A nanobody against a 3D domain-containing protein

The surface this nanobody covers combines an exposed strand, neighbouring loops and a helix bearing a prominent tryptophan. It belongs to a 3D domain-containing protein from Negativicutes.

Target sequence: MKQILKHGIMMAVFFQLLNCSAYTHTGNPTASGVYPTEGMAASDHLPFGSVVTLPDGRELVVTDRFGGGYSDRLDIFMDSVSDCWEFGRQWLKCRVVTPNA

Starting nanobody: QVQLVESGGGLVQTGGSLRLSCAASGRTFSDLDMGWFRQAPGKEREFVSSISWDGGSTFYANSVKGRFTISRDNAKNTVYLQMNSLKAEDTAVYYCAAALMTEDGSRLRFGDMYWGQGTQVTVSS

Structure prediction before any mutation:
């Protein structure tokens, strides 16, 4: 695990093999009124604000939990049901930058 | 574990119809969203249609909307794809797919996915 300094905050940079899946919204707001948007992801083990880069170059910000207690999963928000189906479930080697290293 | 077996493929003339079936086993069918994909030679697999576990929501690729109809019969653990007004571009191997779904308030999560072995549909002029 590498650590870097950015804006006076130590950041951890590492690679993790993550079991990536997709989610979309039901049309209902969260209890806080926040709606997920493209570029967001859920993780049970990464701090909020962590940036996860997929092998295809997509960057995702961890903004949510999904309550499974897993340390190797990432659930990626997608606007459409068809995108979720096409993504499926894949193990991906992801680059992770966490804000609280 | 979910096993999916497609049937109903074959050779049909342009403008014709086919009905594909997919029988599911190994898990409670009403926990599964069901879908159809297709793959033509030299192309990537593409989404065709899906139907929610309760049959309340259906989705279609733009290229098949108005021509194809997805339905499900939970008593028979079977999903169907009625394909009408078939075109040469519909020629492909059609795959049945299942997704284990969970709903968490505002989130609809796509869990483990399962795939059939495929059935060939060939549309000739």
């Amino acid at each position: 695990m590498k650590q870097i300094l950015k804006h006076g905050i130590m950041m951890a940079v590492f690679f993790q093999l993550l079991n990536c899946s997709a989610y979309t919204h039901t049309g209902n707001p969260t209890a806080s009124g926040v709606y997920p948007t493209e570029g967001m992801a859920a993780s049970d083990h990464l701090p909020f604000g962590s940036v996860v880069t997929l092998p295809d170059g997509r960057e995702l910000v961890v903004t949510d939990r999904f309550g499974g207690g897993y340390s190797d999963r990432l659930d990626i928000f997608m606007d459409s049901v068809s995108d979720c189906w096409e993504f499926g479930r894949q193990w991906l080697k992801c680059r992770v930058v966490t804000p609280n290293a | 574990q979910v096993q999916l077996v497609e049937s109903g493929g074959g050779l049909v003339q342009t403008g014709g119809s086919l009905r594909l079936s997919c029988a599911a086993s190994g898990r409670t069918f009403s926990d599964l969203d069901m879908g159809w994909f297709r793959q033509a030679p030299g192309k990537e697999r593409e989404f065709v249609s899906s139907i929610s576990w309760d049959g309340g929501s259906t989705f279609y690729a733009n290229s098949v909307k108005g021509r194809f109809t997805i339905s499900r019969d939970n008593a028979k653990n079977t999903v169907y794809l009625q394909m009408n007004s078939l075109k040469a571009e519909d020629t492909a191997v059609y795959y049945c797919a299942a997704a284990l779904m969970t709903e968490d308030g505002s989130r609809l999560r796509f869990g483990d996915m399962y795939w059939g072995q495929g059935t060939q549909v060939t549309v000739s002029s």

Numbering runs sequentially along each chain, without an antibody scheme. Every structure and binding effect described here is computed rather than measured.

The binder's CDR3 loop runs along target Ala22 to Thr26, while binder Phe37, Phe47, Ser50 and Phe110 help surround target Trp85. Each candidate alters the working design, the best so far. Changed residues are always the binder's, and the residues they touch are the target's.

What happens with arginine 109 to serine and phenylalanine 110 to arginine? In CDR3, Arg109 rests against Tyr23 and Phe66 and pairs with Asp75. Phe110 meets Val81, Cys84 and Trp85, its backbone bonding to Ala22.

Result: The candidate is expected to be a much weaker binder, and cannot be placed reliably. Putting charge in a hydrophobic site is a plausible cause, though neither change is isolated.

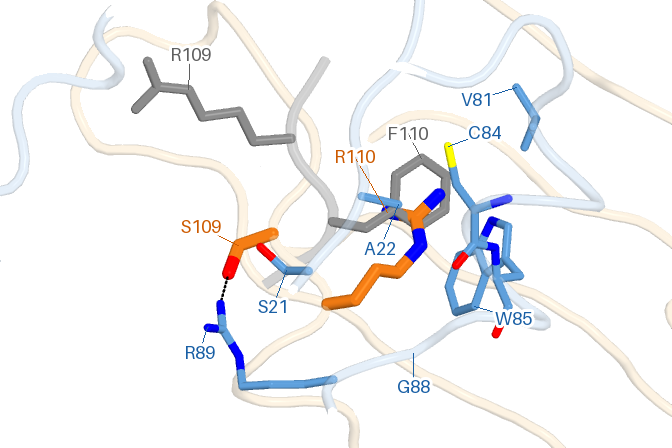
Phenylalanine 110 to arginine and arginine 109 to serine near Ala22 and Trp85, with old side chains gray, new ones orange and target residues blue. Only one of the repeated predictions is pictured each time, with dashes for its possible hydrogen bonds; the text counts only contacts that most of the models share.

How do methionine 34 to isoleucine and serine 106 to phenylalanine fare? Met34, in CDR1, grazes Trp85. Ser106, in CDR3, touches Thr30 and makes backbone hydrogen bonds with Thr26.

Result: The pair is predicted to be damaging. Ile34 still grazes Trp85, while Phe106 reaches Ala31 but loses serine's contacts, suggesting the ring fits poorly.

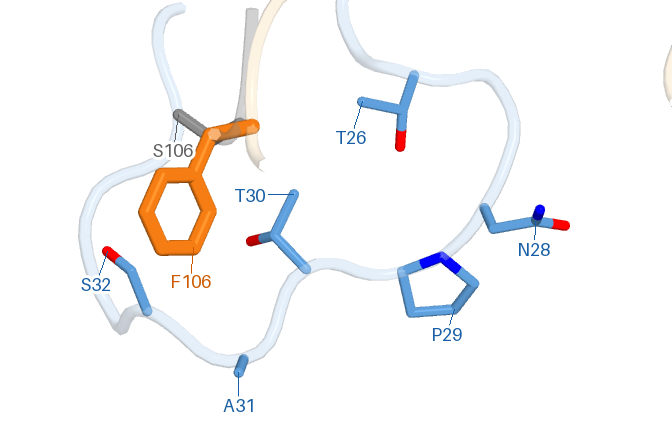
Serine 106 to phenylalanine near Thr26, Thr30 and Ala31.

What about serine 106 to glycine with glycine 111 to alanine? Ser106 holds Thr26 and Thr30, and Gly111, further along CDR3, brushes Arg89.

Result: A far weaker binder is expected, with no dependable docking. Moving the flexibility of glycine may upset the loop's shape.

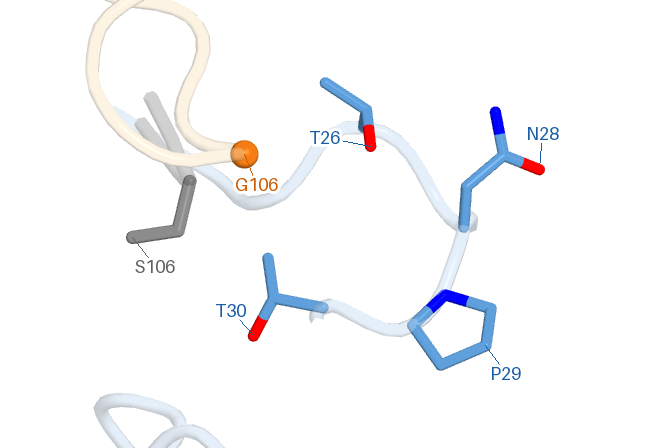
Serine 106 to glycine beside Thr26 and Thr30.

What does threonine 102 to valine do? This CDR3 residue makes no lasting contact with the target.

Result: It is predicted to be damaging. Val102 also stays clear, and binder Phe110 gains a backbone hydrogen bond to Arg89, so the contacts do not explain the loss.

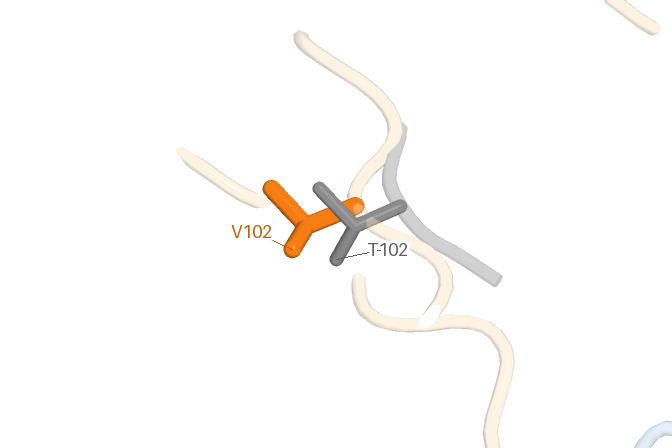
Threonine 102 to valine, with no target residue close enough to draw.

What follows from serine 50 to lysine and phenylalanine 110 to tryptophan? Ser50, in CDR2, hydrogen-bonds to Trp85, which Phe110 also touches.

Result: The prediction is heavily damaging, and the binder's position becomes uncertain. Both replacements are larger and may crowd Trp85.

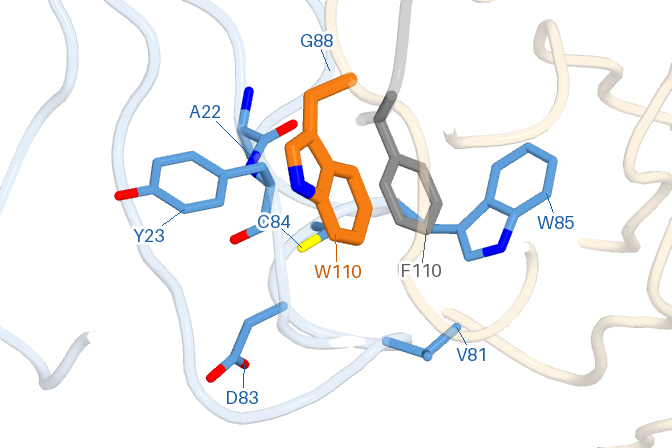
Phenylalanine 110 to tryptophan, laid onto the working design's pose near Val81, Cys84 and Trp85.

How does tryptophan 53 to lysine compare? Trp53 sits in CDR2 without consistently reaching the target.

Result: This candidate is expected to be a stronger binder and becomes the working design. Lys53 makes no regular contact either, leaving the gain unexplained by the interface.

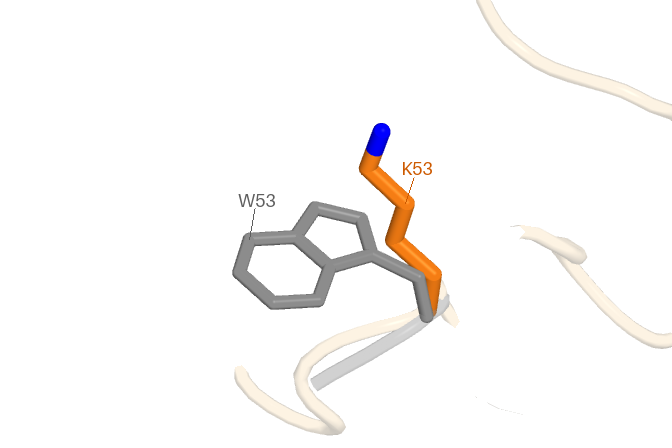
Tryptophan 53 to lysine, with no target residue within drawing range.

What comes of leucine 108 to threonine? In CDR3, Leu108 lies against Thr24, and their backbones hydrogen-bond.

Result: The change is predicted to be severely damaging. The backbone bond survives but the side-chain contact disappears, so the shorter, more polar threonine probably covers the strand too poorly.

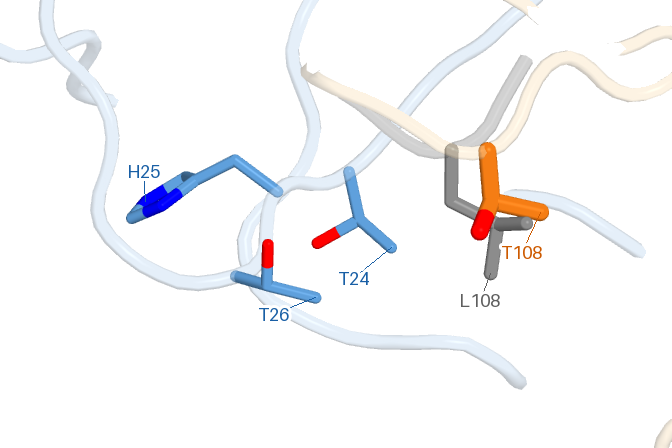
Leucine 108 to threonine beside Thr24, His25 and Thr26.

And glutamate 103 to leucine with arginine 107 to histidine? Within CDR3, Glu103 touches Thr26, while Arg107 leans on Tyr23 and forms a salt bridge with Asp64.

Result: A weaker binder is expected. His107 meets Tyr23 and Pro36 without the salt bridge, and Leu103 only skims Thr26. Binder Leu108 gains Thr26, but Ser106 loses Thr30. The losses may outweigh the gains.

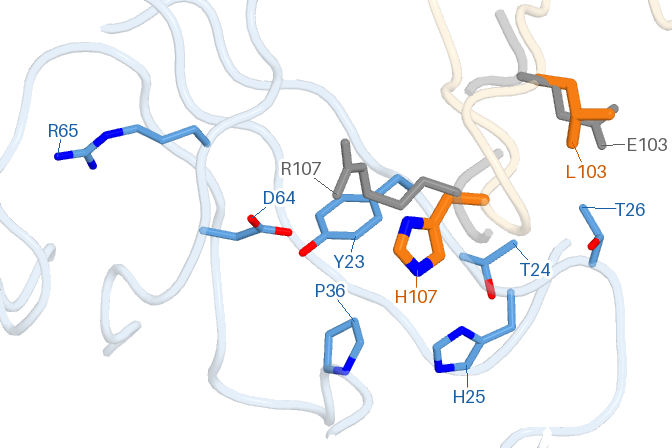
Arginine 107 to histidine and glutamate 103 to leucine near Tyr23, Thr26, Pro36 and Asp64.

What is the effect of aspartate 112 to tyrosine? This CDR3 aspartate forms a salt bridge with Arg89.

Result: It is predicted to be highly damaging, and no trustworthy complex emerges. A bulky neutral ring probably cannot replace an acid facing arginine.

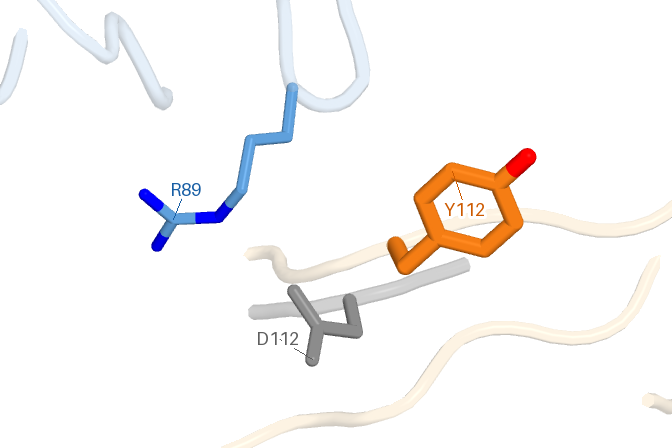
Aspartate 112 to tyrosine beside Arg89.

How does leucine 108 to phenylalanine turn out? Leu108 contacts Thr24 through both backbone and side chain.

Result: The candidate is expected to be a weaker binder. Phe108 keeps those contacts and adds Thr26, so shape may matter here more than extra contact.

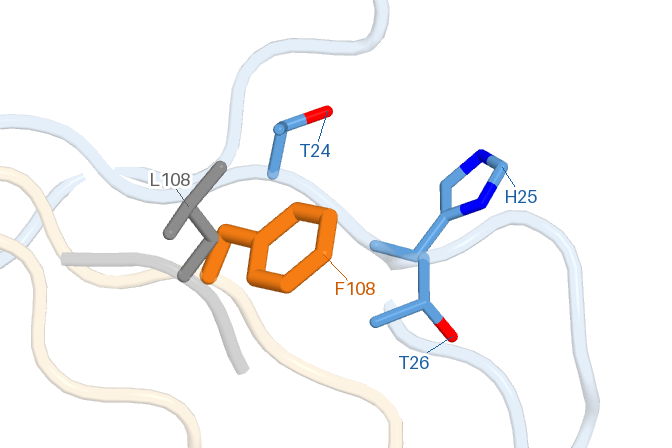
Leucine 108 to phenylalanine near Thr24 and Thr26.

What happens with arginine 107 to tyrosine and methionine 113 to phenylalanine? Arg107 engages Tyr23 and Asp64, and Met113, late in CDR3, lies against Trp85 and Gly88.

Result: The pair is predicted to be advantageous and is carried forward. Tyr107 trades the salt bridge for contact with Tyr35 and Pro36 alongside Tyr23, and Phe113 extends to Arg89. Elsewhere, binder Ser106 hydrogen-bonds to the Pro29 backbone, Leu108 reaches Thr26 and the Gly111 backbone bonds to Arg89. Both rings plausibly suit their aromatic surroundings, but the credit cannot be divided.

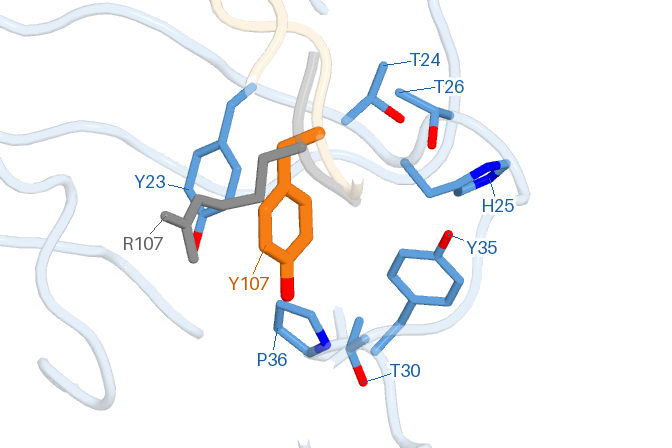
Arginine 107 to tyrosine among Tyr23, Tyr35 and Pro36.

What about tyrosine 107 to aspartate with aspartate 112 to asparagine? Tyr107 nestles among Tyr23, Tyr35 and Pro36, while Asp112 now only brushes Arg89.

Result: A much weaker binder is expected, with no reliable placement. Aspartate may suit the ring-lined patch badly, and asparagine removes the charge near Arg89.

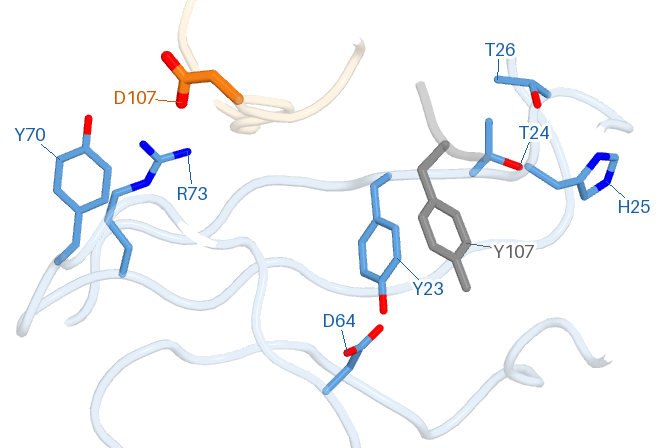
Tyrosine 107 to aspartate, laid onto the working design's pose near Tyr23, Asp64 and Arg73.

Where do glutamate 103 to aspartate and glycine 105 to aspartate lead? Glu103 touches Thr26, and the Gly105 backbone, also in CDR3, hydrogen-bonds to Thr26 and Asn28.

Result: Expected to be a stronger binder, this candidate becomes the working design. Asp103 leaves the target and Asp105 keeps the backbone bonds. Replacing glycine might steady the loop, but the contacts show no clear cause.

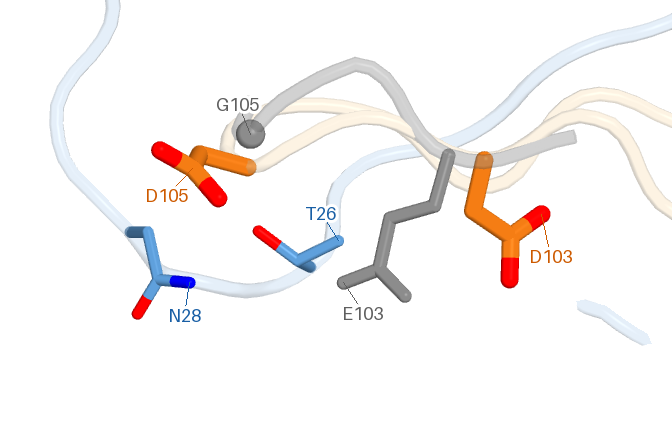
Glycine 105 to aspartate and glutamate 103 to aspartate near Thr26 and Asn28.

What do aspartate 104 to methionine and tyrosine 107 to lysine bring? Asp104, in CDR3, grazes Thr26, and Tyr107 meets Tyr23, Tyr35, Pro36 and Phe77.

Result: Together they are predicted to be very damaging. Met104 reaches Phe66 and Gly67, and Lys107 pairs with Asp64, keeping only Tyr23 of its earlier neighbours. Binder Asp105 loses its bonds to Thr26 and Asn28, and Ser106 its bond to Pro29, suggesting a displaced loop.

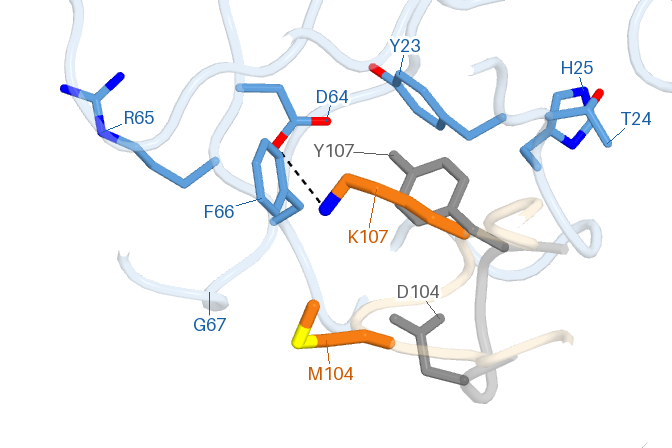
Tyrosine 107 to lysine and aspartate 104 to methionine near Tyr23, Asp64, Phe66 and Gly67.

How do arginine 109 to lysine and aspartate 112 to glutamate compare? Arg109 forms a salt bridge with Asp75, as Asp112 does with Arg89.

Result: They are predicted to be tolerated, with essentially no difference, and the working design stays. Glu112 keeps its bridge, whereas Lys109 merely skims Ala22, Tyr23 and Phe66. The Asp75 bridge may therefore be dispensable.

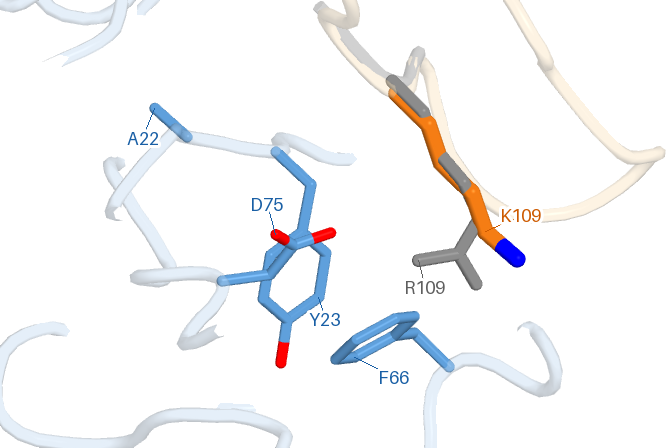
Arginine 109 to lysine near Ala22, Tyr23, Phe66 and Asp75.

What comes of leucine 108 to tyrosine with phenylalanine 110 to isoleucine? Leu108 covers Thr24 and Thr26, and Phe110 meets Ala22, Cys84 and Trp85.

Result: This is expected to be a weaker binder. Tyr108 leaves Thr26, reaches Val81 and hydrogen-bonds to Trp85, while Ile110 adds backbone bonds to Ser21 and Arg89. Binder Tyr107 loses Tyr35, and Asp112 switches from Arg89 to Arg73. The new contacts may come at the cost of the loop's overall fit.

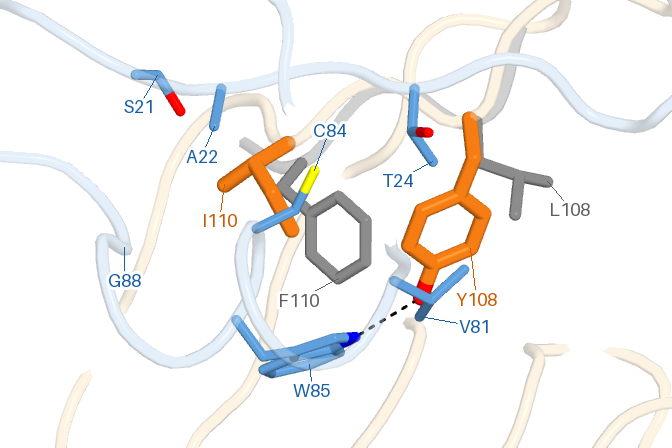
Phenylalanine 110 to isoleucine and leucine 108 to tyrosine near Ser21, Thr24, Val81 and Trp85.

The best design overall carries tryptophan 53 to lysine, glutamate 103 to aspartate, glycine 105 to aspartate, arginine 107 to tyrosine and methionine 113 to phenylalanine. It is expected to be a much stronger binder than the start, with a confidently modelled interface.

Final sequence: QVQLVESGGGLVQTGGSLRLSCAASGRTFSDLDMGWFRQAPGKEREFVSSISKDGGSTFYANSVKGRFTISRDNAKNTVYLQMNSLKAEDTAVYYCAAALMTDDDSYLRFGDFYWGQGTQVTVSS

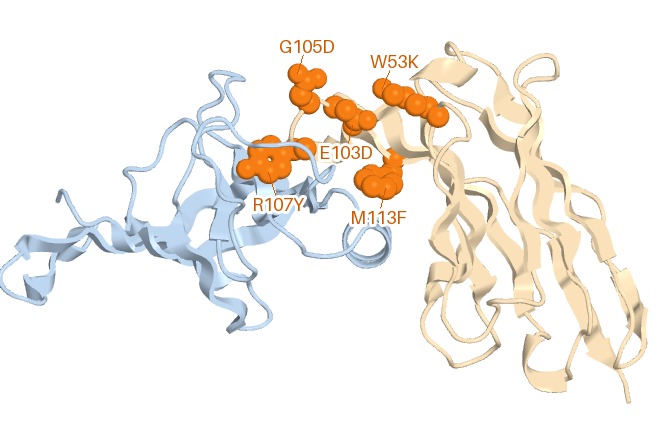
The final complex, with the target pale blue, the binder pale orange and side chains differing from the start as orange spheres.

The predictions favor enclosing target Trp85 with binder Phe37, Phe47, Phe110 and Phe113 and a small, hydrogen-bonding Ser50, while CDR3 keeps its backbone bonds to target Ala22, Thr24 and Thr26. They favor serine at binder position 106, leucine at 108, and an acid at 112 facing target Arg89. Tyrosine at 107 appears to suit target Tyr23, Tyr35 and Pro36, though it arrived together with Phe113. Position 109 accepts either arginine or lysine in the combinations tried.

The predictions argue against threonine or aromatic rings at 108 and tyrosine at 112. Less certainly, because the changes came in pairs, they discourage lysine at 50, aspartate or lysine at 107, and replacing Ser106 or Phe110. Outside the interface, they favor lysine at 53 and threonine at 102, for reasons the contacts do not reveal.